# Nanobody designs against a Pirellulaceae carboxypeptidase regulatory-like domain-containing protein

Target sequence: MKFYLPLLLTAAFTISVGCNSQATLGTIHGTVTSDGAPLTEATISFRNIDTGESISDELDDQGLFDITAAGGIKPGKYKVAIIPPEVEVSRGPNSSPVLQPKEMPNLPKQYRSMNTTPLIKEVVAGENDFSIELKQ

Starting nanobody, numbered sequentially: QVKLEESGGGLVQAGGSLRLSCAASGSTLSKYTVGWFRQAPGKEREFVADITAGDNKTYYADSVKGRFTIYRDNYKNTVYLQMNSLKPEDTAVYYCNAIRLPLAFRYWGQGTQVTVSS

Predicted starting complex, target first:
Amino acid sequence: MKFYLPLLLTAAFTISVGCNSQATLGTIHGTVTSDGAPLTEATISFRNIDTGESISDELDDQGLFDITAAGGIKPGKYKVAIIPPEVEVSRGPNSSPVLQPKEMPNLPKQYRSMNTTPLIKEVVAGENDFSIELKQ
Amino acid sequence: QVKLEESGGGLVQAGGSLRLSCAASGSTLSKYTVGWFRQAPGKEREFVADITAGDNKTYYADSVKGRFTIYRDNYKNTVYLQMNSLKPEDTAVYYCNAIRLPLAFRYWGQGTQVTVSS
């Protein structure tokens, strides 16, 4: 338990309800690389295995991502997927555009879905730093 | 994050007109391809019209060509769908959608009901 419980309630008895005053959320900073080079133009997504809670960030031109909004996310185990952006491949005169994932040979297919990703990261309260190297 | 809010739906007699509005907050809509989709009860959501980012090209489903006009007002950060010569078959919930390519995100509004009585 990483969040505090005030001792206001302990005058009657030792803790039967309560948590510490520590931060309850985890902030995430990190990098994604493939074949030793930064992976860019993609989105990294974290999904909590137990709750289904998810959050995403875009990889910058150095492969960095940052999840600090609202003080971070709940601690727990997360599946991590890396999603290519979509590009328009065709458009008929009477329809919305047909979109497909951008060709990204440096982003192996197993990482592109929560159903197939081998990436599992433990998020703890406080700061988390992940260096993710994609294998292929 | 972009938030989209549709308005302008309602009840109208066949042959009448309505103008739907899709107002955005959190970003400038001119950067987005903005479209309208509709879903009638028991049917899949279908494309109605969109207007592309940048060059403002317009595209329409066959069922609405010549009756509906999509346009944007960048000053009001709003995209409109002018719907003329409405038919009972146009009855549906109309959803606004915004995308920016190449882009991982799609944004949807909550929808506005259009009901066309015969």

All structures and effects here come from computed models of the interface, not from measurement.

## p.Thr52Ser

When p.Thr52Ser is applied, contact with the target should weaken. In CDR2, Thr52 only grazes target Arg91, yet without its methyl group the binder cannot be placed reliably. So faint a contact does not explain the loss. The starting sequence remains the baseline.

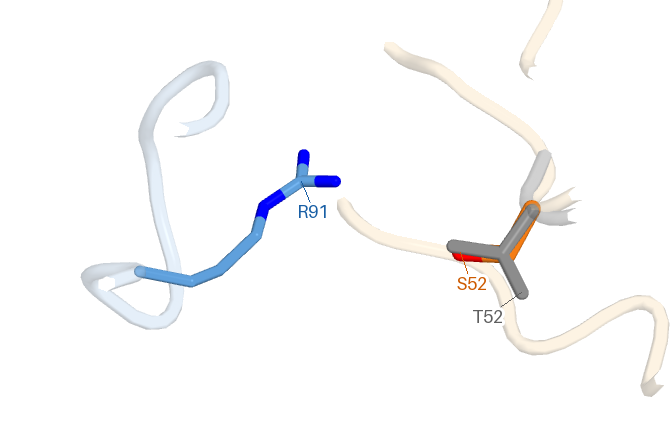
p.Thr52Ser beside target Arg91, with the old side chain gray, the new one orange and the target blue. In every panel, a dashed line is a polar contact in that particular model; the description keeps to bonds found in a majority of the models.

## p.Tyr59Ile and p.Arg106Ser

Probably, p.Tyr59Ile with p.Arg106Ser leaves the binder holding the target less tightly. Tyr59 in CDR2 rests against target Arg91 and Pro93, while Arg106 in CDR3 forms a salt bridge with target Glu86. The variant's position is uncertain, and losing either the ring or the charge could be responsible. Both mutations are dropped.

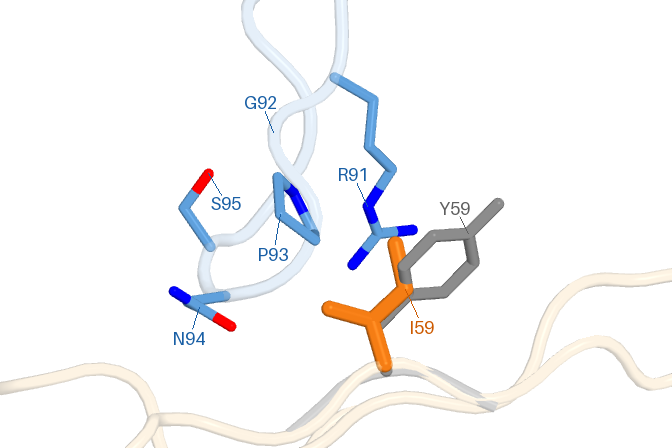
p.Tyr59Ile overlaid on the earlier pose, near target Arg91 through Ser95.

## p.Ala104Gly

Computed for p.Ala104Gly: much tighter binding to the target. Ala104 in CDR3 merely brushes target Thr43, whereas Gly104 makes a backbone-to-backbone hydrogen bond with target Glu86. Binder Pro102 gains a similar bond with target Glu88, and binder Leu101 settles against target Glu88 and Pro97. Glycine's small size and flexibility plausibly let the loop lie along this target strand. This design becomes the baseline.

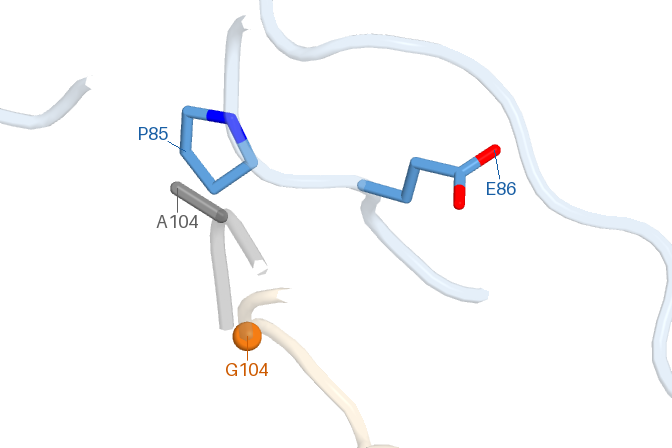
p.Ala104Gly beside target Pro85 and Glu86, with the old binder overlaid on the new pose.

## p.Asp50Asn and p.Tyr59Arg

Predicted affinity for the p.Asp50Asn, p.Tyr59Arg variant goes down. Asp50 in CDR2 loses its salt bridge with target Arg91, and neither new residue keeps a stable contact. The binder shifts: framework Phe37 and Phe47 leave target Ser96, and binder Gln1 reaches target Asp57 and Ile67. Removing a negative charge while adding a positive one may be unfavorable near that target arginine. The baseline stands.

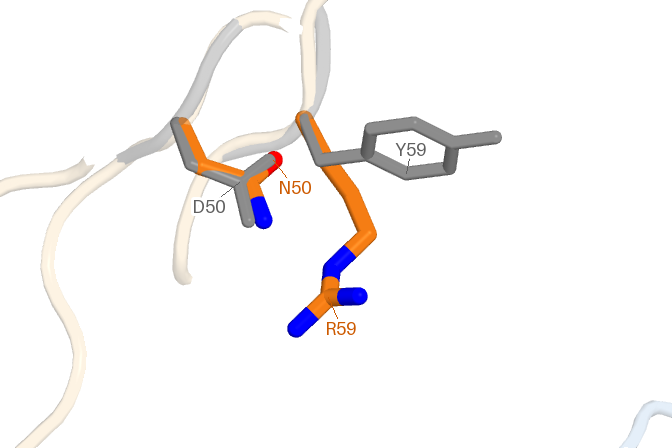
p.Asp50Asn and p.Tyr59Arg, with the old binder overlaid on the new pose and no target residue close enough to draw.

## p.Leu101Phe and p.Phe105Leu

When p.Leu101Phe and p.Phe105Leu are applied, contact with the target should weaken greatly. In CDR3, Leu101 lies against target Glu88 and Pro97, and Phe105 covers a patch formed by target Glu41, Ala42, Thr43, Glu58, Pro84 and Pro85. No dependable arrangement emerges for the variant. Crowding at 101 and poorer coverage at 105 are both plausible, and neither mutation is kept.

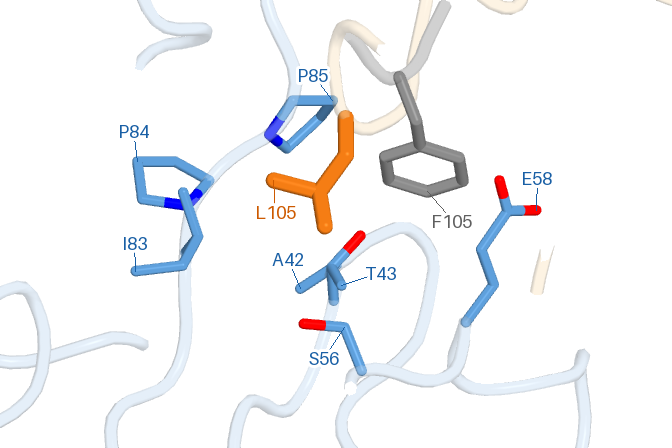
p.Phe105Leu among target residues including Ala42, Thr43, Glu58 and Pro85.

## p.Tyr107Phe

Probably, p.Tyr107Phe leaves the binder less tightly bound. Tyr107 in CDR3 hydrogen-bonds to target Glu58; phenylalanine lacks the hydroxyl and leans on target Ser56 instead. Binder Gln1 and Val2 gain hydrogen bonds to the target's backbone, apparently without compensating. This single mutation suggests that the hydroxyl matters, and Tyr107 stays.

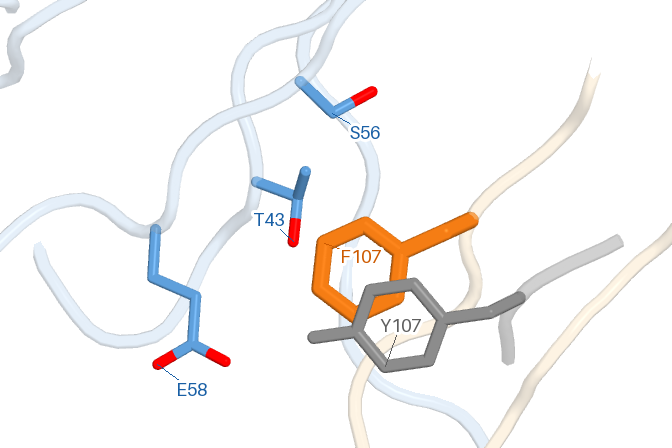
p.Tyr107Phe near target Thr43, Ser56 and Glu58.

## p.Ile99Ser and p.Phe105Leu

Computed for p.Ile99Ser with p.Phe105Leu: much weaker binding, with no trustworthy placement. Ile99 in CDR3 only skims target Glu86 and Leu99, so losing the broadly engaged Phe105 ring is the more obvious suspect. Serine could also deprive the loop of hydrophobic support. The baseline is unchanged.

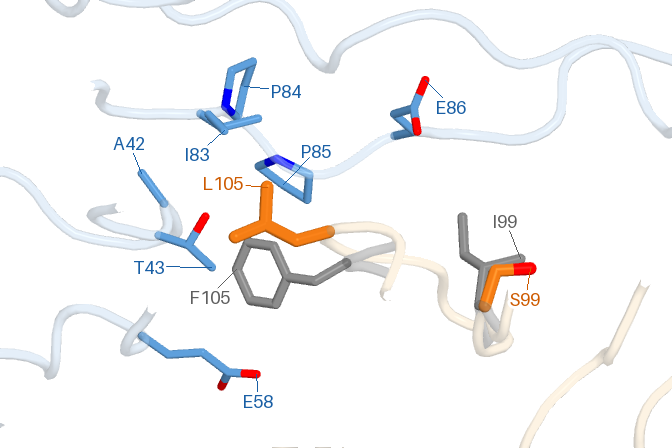
p.Ile99Ser and p.Phe105Leu overlaid on the earlier pose, near target Ala42, Thr43, Glu58 and Ile83 through Glu86.

## p.Ile99Arg and p.Leu103Phe

Predicted affinity for the p.Ile99Arg, p.Leu103Phe variant falls sharply, and its pose is unresolved. Leu103 in CDR3 sits against target Pro85 and Val87, while Ile99 has only marginal contact. A long charged side chain and a bulky ring may each disturb the loop's fit against the target strand. Both are discarded.

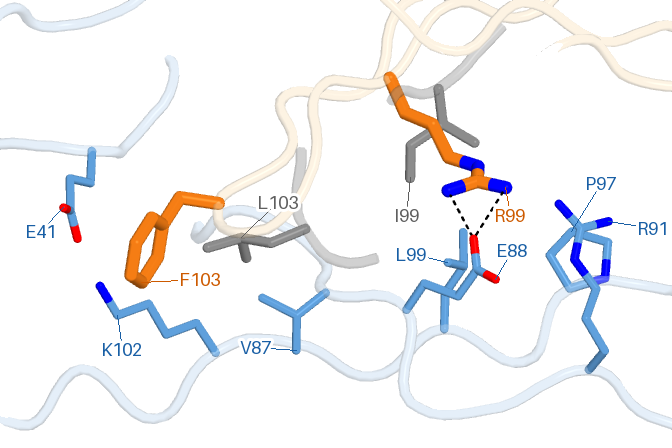
p.Ile99Arg and p.Leu103Phe near target residues including Val87, Glu88, Pro97 and Leu99.

## p.Asp50Trp and p.Thr52Leu

When p.Asp50Trp and p.Thr52Leu are applied, contact with the target should strengthen. Both CDR2 positions give up target Arg91: Trp50 meets target Ser96, and Leu52 meets target Pro97. Binder Tyr59 moves to target Ser95 and Ser96, while framework Phe37 loses its contact. Larger nonpolar surfaces seem to more than repay the lost salt bridge, though the credit belongs to the pair. This is the new baseline.

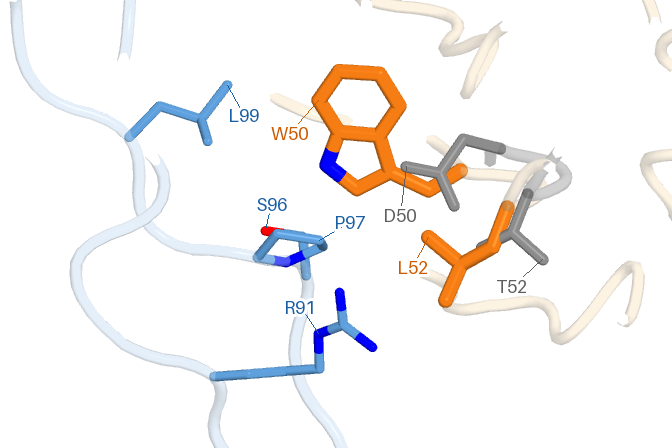
p.Asp50Trp and p.Thr52Leu near target Arg91, Ser96, Pro97 and Leu99.

## p.Pro102Thr and p.Phe105Leu

Probably, p.Pro102Thr with p.Phe105Leu leaves the binder far less tightly bound, and its location is doubtful. Pro102 in CDR3 bonds to target Glu88 through its backbone. Threonine could do that too, but lacks the ring that may hold the loop in shape. Phe105's coverage is reduced at the same time, so the cause is unclear. Neither mutation advances.

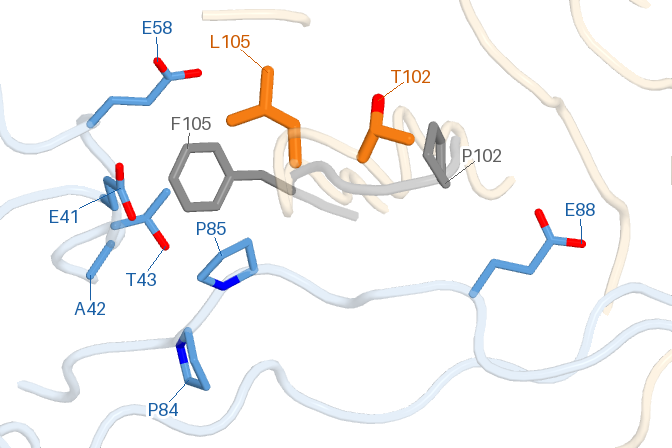
p.Pro102Thr and p.Phe105Leu overlaid on the earlier pose, near target residues including Ala42, Pro85 and Glu88.

## p.Tyr59Val and p.Leu103Ile

Computed for p.Tyr59Val with p.Leu103Ile: tighter binding. Val59 touches target Asn94 and Ser96, where tyrosine touched Ser95 and Ser96. Binder Lys57 now hydrogen-bonds to target Ser95, perhaps using room the ring vacates. Ile103 keeps target Val87 and exchanges target Pro85 for Lys102. Their separate contributions are unknown, and both join the baseline.

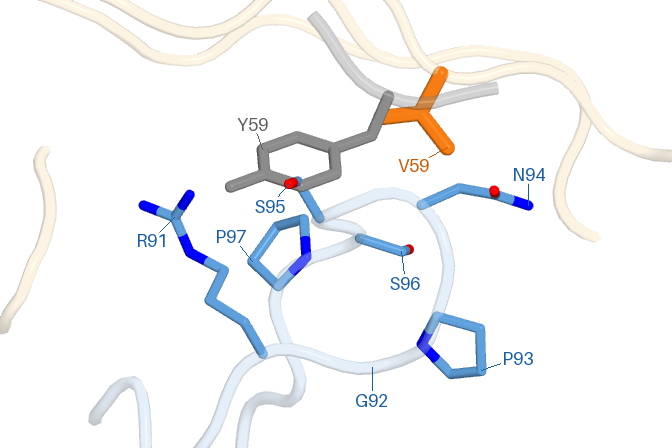
p.Tyr59Val beside target Arg91 through Pro97.

## p.Lys57Ser and p.Phe105Ile

Predicted affinity for the p.Lys57Ser, p.Phe105Ile variant goes down. Ser57 in CDR2 loses lysine's hydrogen bond to target Ser95, presumably because it is too short. Ile105 retains only target Ala42 and Pro85 from the ring's patch. New contacts from binder Ile99 and Arg106 seem insufficient to compensate, and the baseline holds.

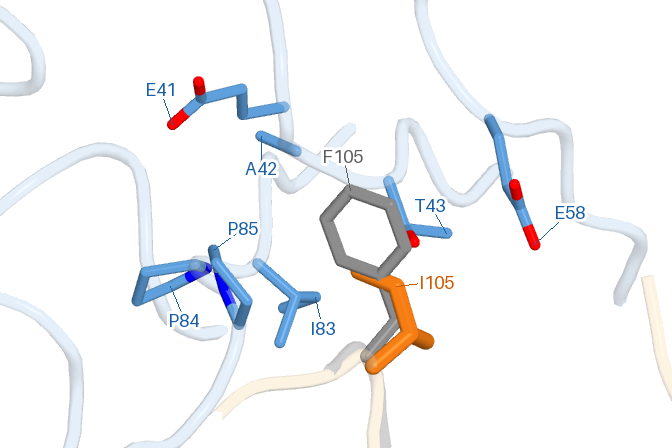
p.Phe105Ile near target Glu41 through Thr43, Glu58 and Ile83 through Pro85.

## p.Leu52Phe and p.Pro102Val

When p.Leu52Phe and p.Pro102Val are applied, contact with the target should weaken greatly. Phe52 keeps target Pro97 and adds Arg91, and Val102 preserves the backbone bond to target Glu88. However, binder Lys57 leaves target Ser95, and binder Ile99 leaves target Leu99. Crowding in CDR2 or a looser CDR3 could contribute, but the contacts only partly explain so large a drop. Both mutations are set aside.

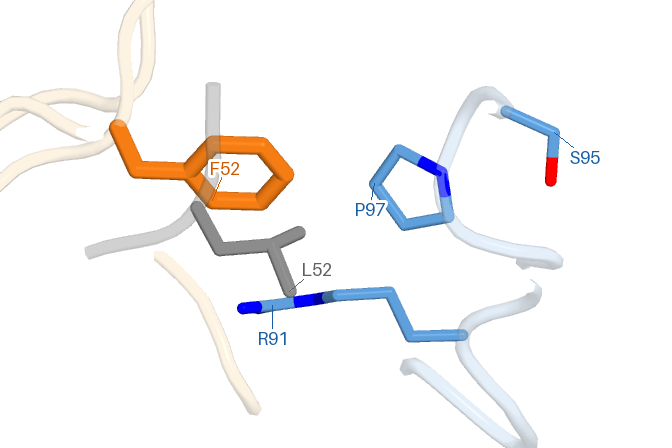
p.Leu52Phe near target Arg91, Ser95 and Pro97.

## p.Lys57Tyr and p.Arg106Tyr

Probably, p.Lys57Tyr with p.Arg106Tyr leaves the binder holding far less tightly, in no well-defined orientation. The pair replaces both the lysine bonded to target Ser95 and the arginine paired with target Glu86. Tyrosine can hydrogen-bond, but it is less flexible and cannot form the salt bridge. The baseline keeps both basic residues.

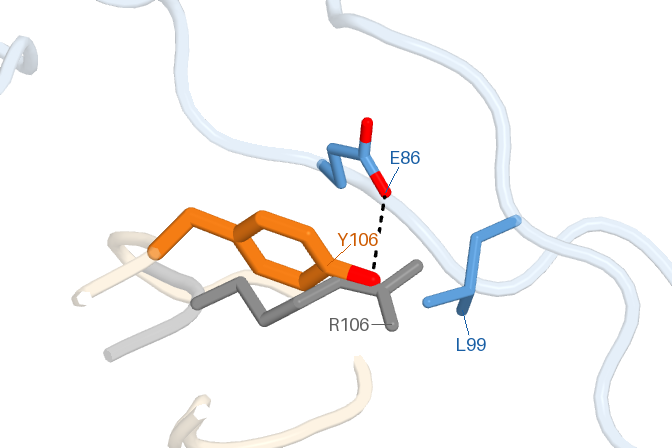
p.Arg106Tyr near target Glu86 and Leu99.

## p.Phe105Val and p.Arg106Gly

Computed for p.Phe105Val with p.Arg106Gly: much weaker binding. Val105 reaches target Ala42, Thr43 and Pro85 but loses Glu41, Glu58 and Pro84. Gly106 has no side chain to pair with target Glu86. Binder Gln1 gains contacts with target Asp57, Thr68 and Ala69, which apparently cannot replace these adjacent CDR3 anchors. Neither mutation is retained.

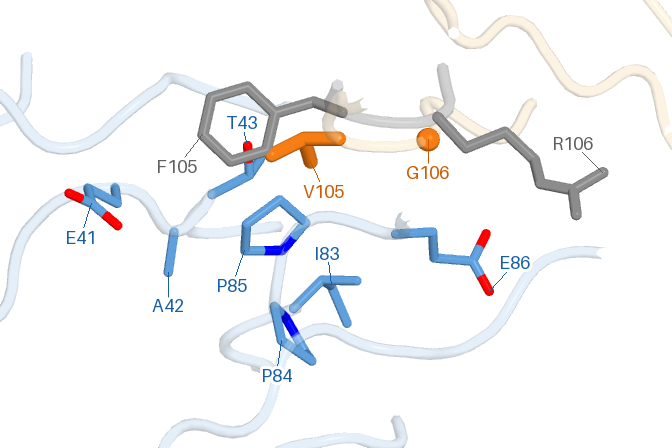
p.Phe105Val and p.Arg106Gly near target Glu41 through Thr43 and Ile83 through Glu86.

## p.Leu101Arg and p.Phe105Met

Predicted affinity for the p.Leu101Arg, p.Phe105Met variant drops steeply, and the modelled placement is unreliable. Arginine might seem suited to target Glu88, but Leu101 also covers nonpolar target Pro97. Methionine is hydrophobic, yet lacks Phe105's flat, rigid face. Either mismatch could matter, and the baseline stays.

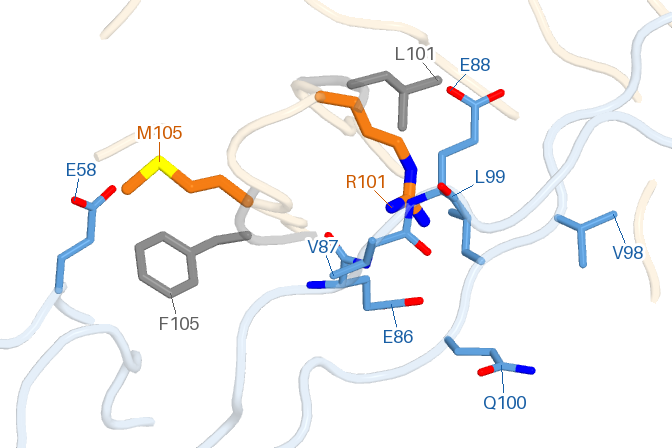
p.Leu101Arg and p.Phe105Met overlaid on the earlier pose, near target residues including Glu58, Glu88 and Leu99.

## p.Phe105Leu and p.Tyr107Phe

When p.Phe105Leu and p.Tyr107Phe are applied, contact with the target should weaken. Leu105 keeps target Ala42, Glu58 and Pro85 but loses Glu41, Thr43 and Pro84. Phe107 touches target Glu58 without hydrogen-bonding to it. Leucine at 105 can therefore support a defined pose, so its earlier partners may share responsibility for those larger losses. Both mutations are dropped.

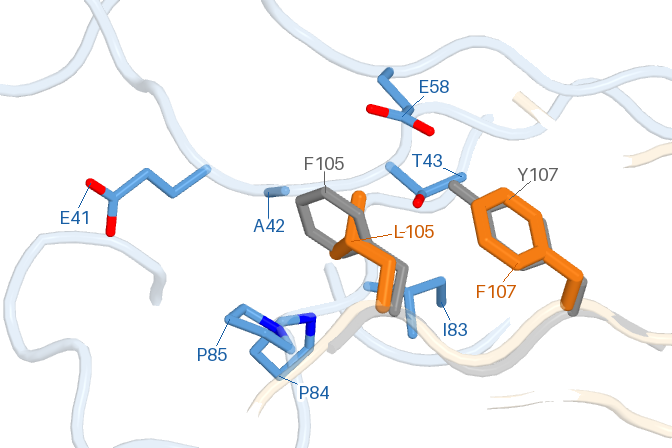
p.Phe105Leu and p.Tyr107Phe near target Glu41 through Thr43, Glu58 and Ile83 through Pro85.

## The final design and what this target wants

The best design overall carries p.Asp50Trp, p.Thr52Leu, p.Tyr59Val, p.Leu103Ile and p.Ala104Gly. It is predicted to bind much more tightly than the starting nanobody, with a confidently modelled interface.

Final sequence: QVKLEESGGGLVQAGGSLRLSCAASGSTLSKYTVGWFRQAPGKEREFVAWILAGDNKTVYADSVKGRFTIYRDNYKNTVYLQMNSLKPEDTAVYYCNAIRLPIGFRYWGQGTQVTVSS

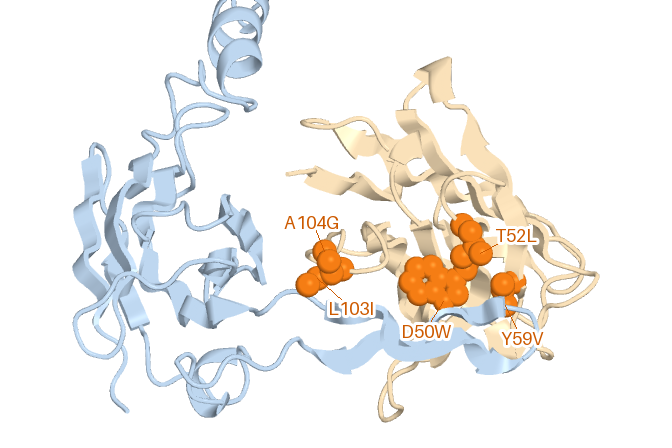
The final complex, with the target pale blue, the binder pale orange and mutated side chains as orange spheres.

The predictions favor a CDR3 whose backbone pairs with target Glu86 and Glu88, through glycine at 104 and proline at 102. Gly104 is the only gain traced to a single mutation. Around it, they favor aliphatic residues at binder positions 99, 101 and 103, against target Leu99, Pro97 and Val87 respectively. Phenylalanine at 105 covers the target patch around Ala42 and Pro85, arginine at 106 pairs with target Glu86, and the hydroxyl of Tyr107 reaches target Glu58.

In CDR2, the models prefer Trp50 and Leu52 against target Pro97, compact Val59 beside target Asn94 and Ser96, and Lys57 reaching target Ser95. The salt bridge to target Arg91 appears dispensable when nonpolar contacts replace it. Framework Gln1 and Gln110 add hydrogen bonds to target Asp57 and Ser54.

The predictions argue against removing the hydroxyl at 107 or replacing Phe105, Arg106, Lys57 or Pro102. They also disfavor serine at 52 or 99, phenylalanine at 52, 101 or 103, and arginine at 59, 99 or 101. Apart from p.Thr52Ser and p.Tyr107Phe, these cautions rest on paired mutations, so each individual cost is uncertain.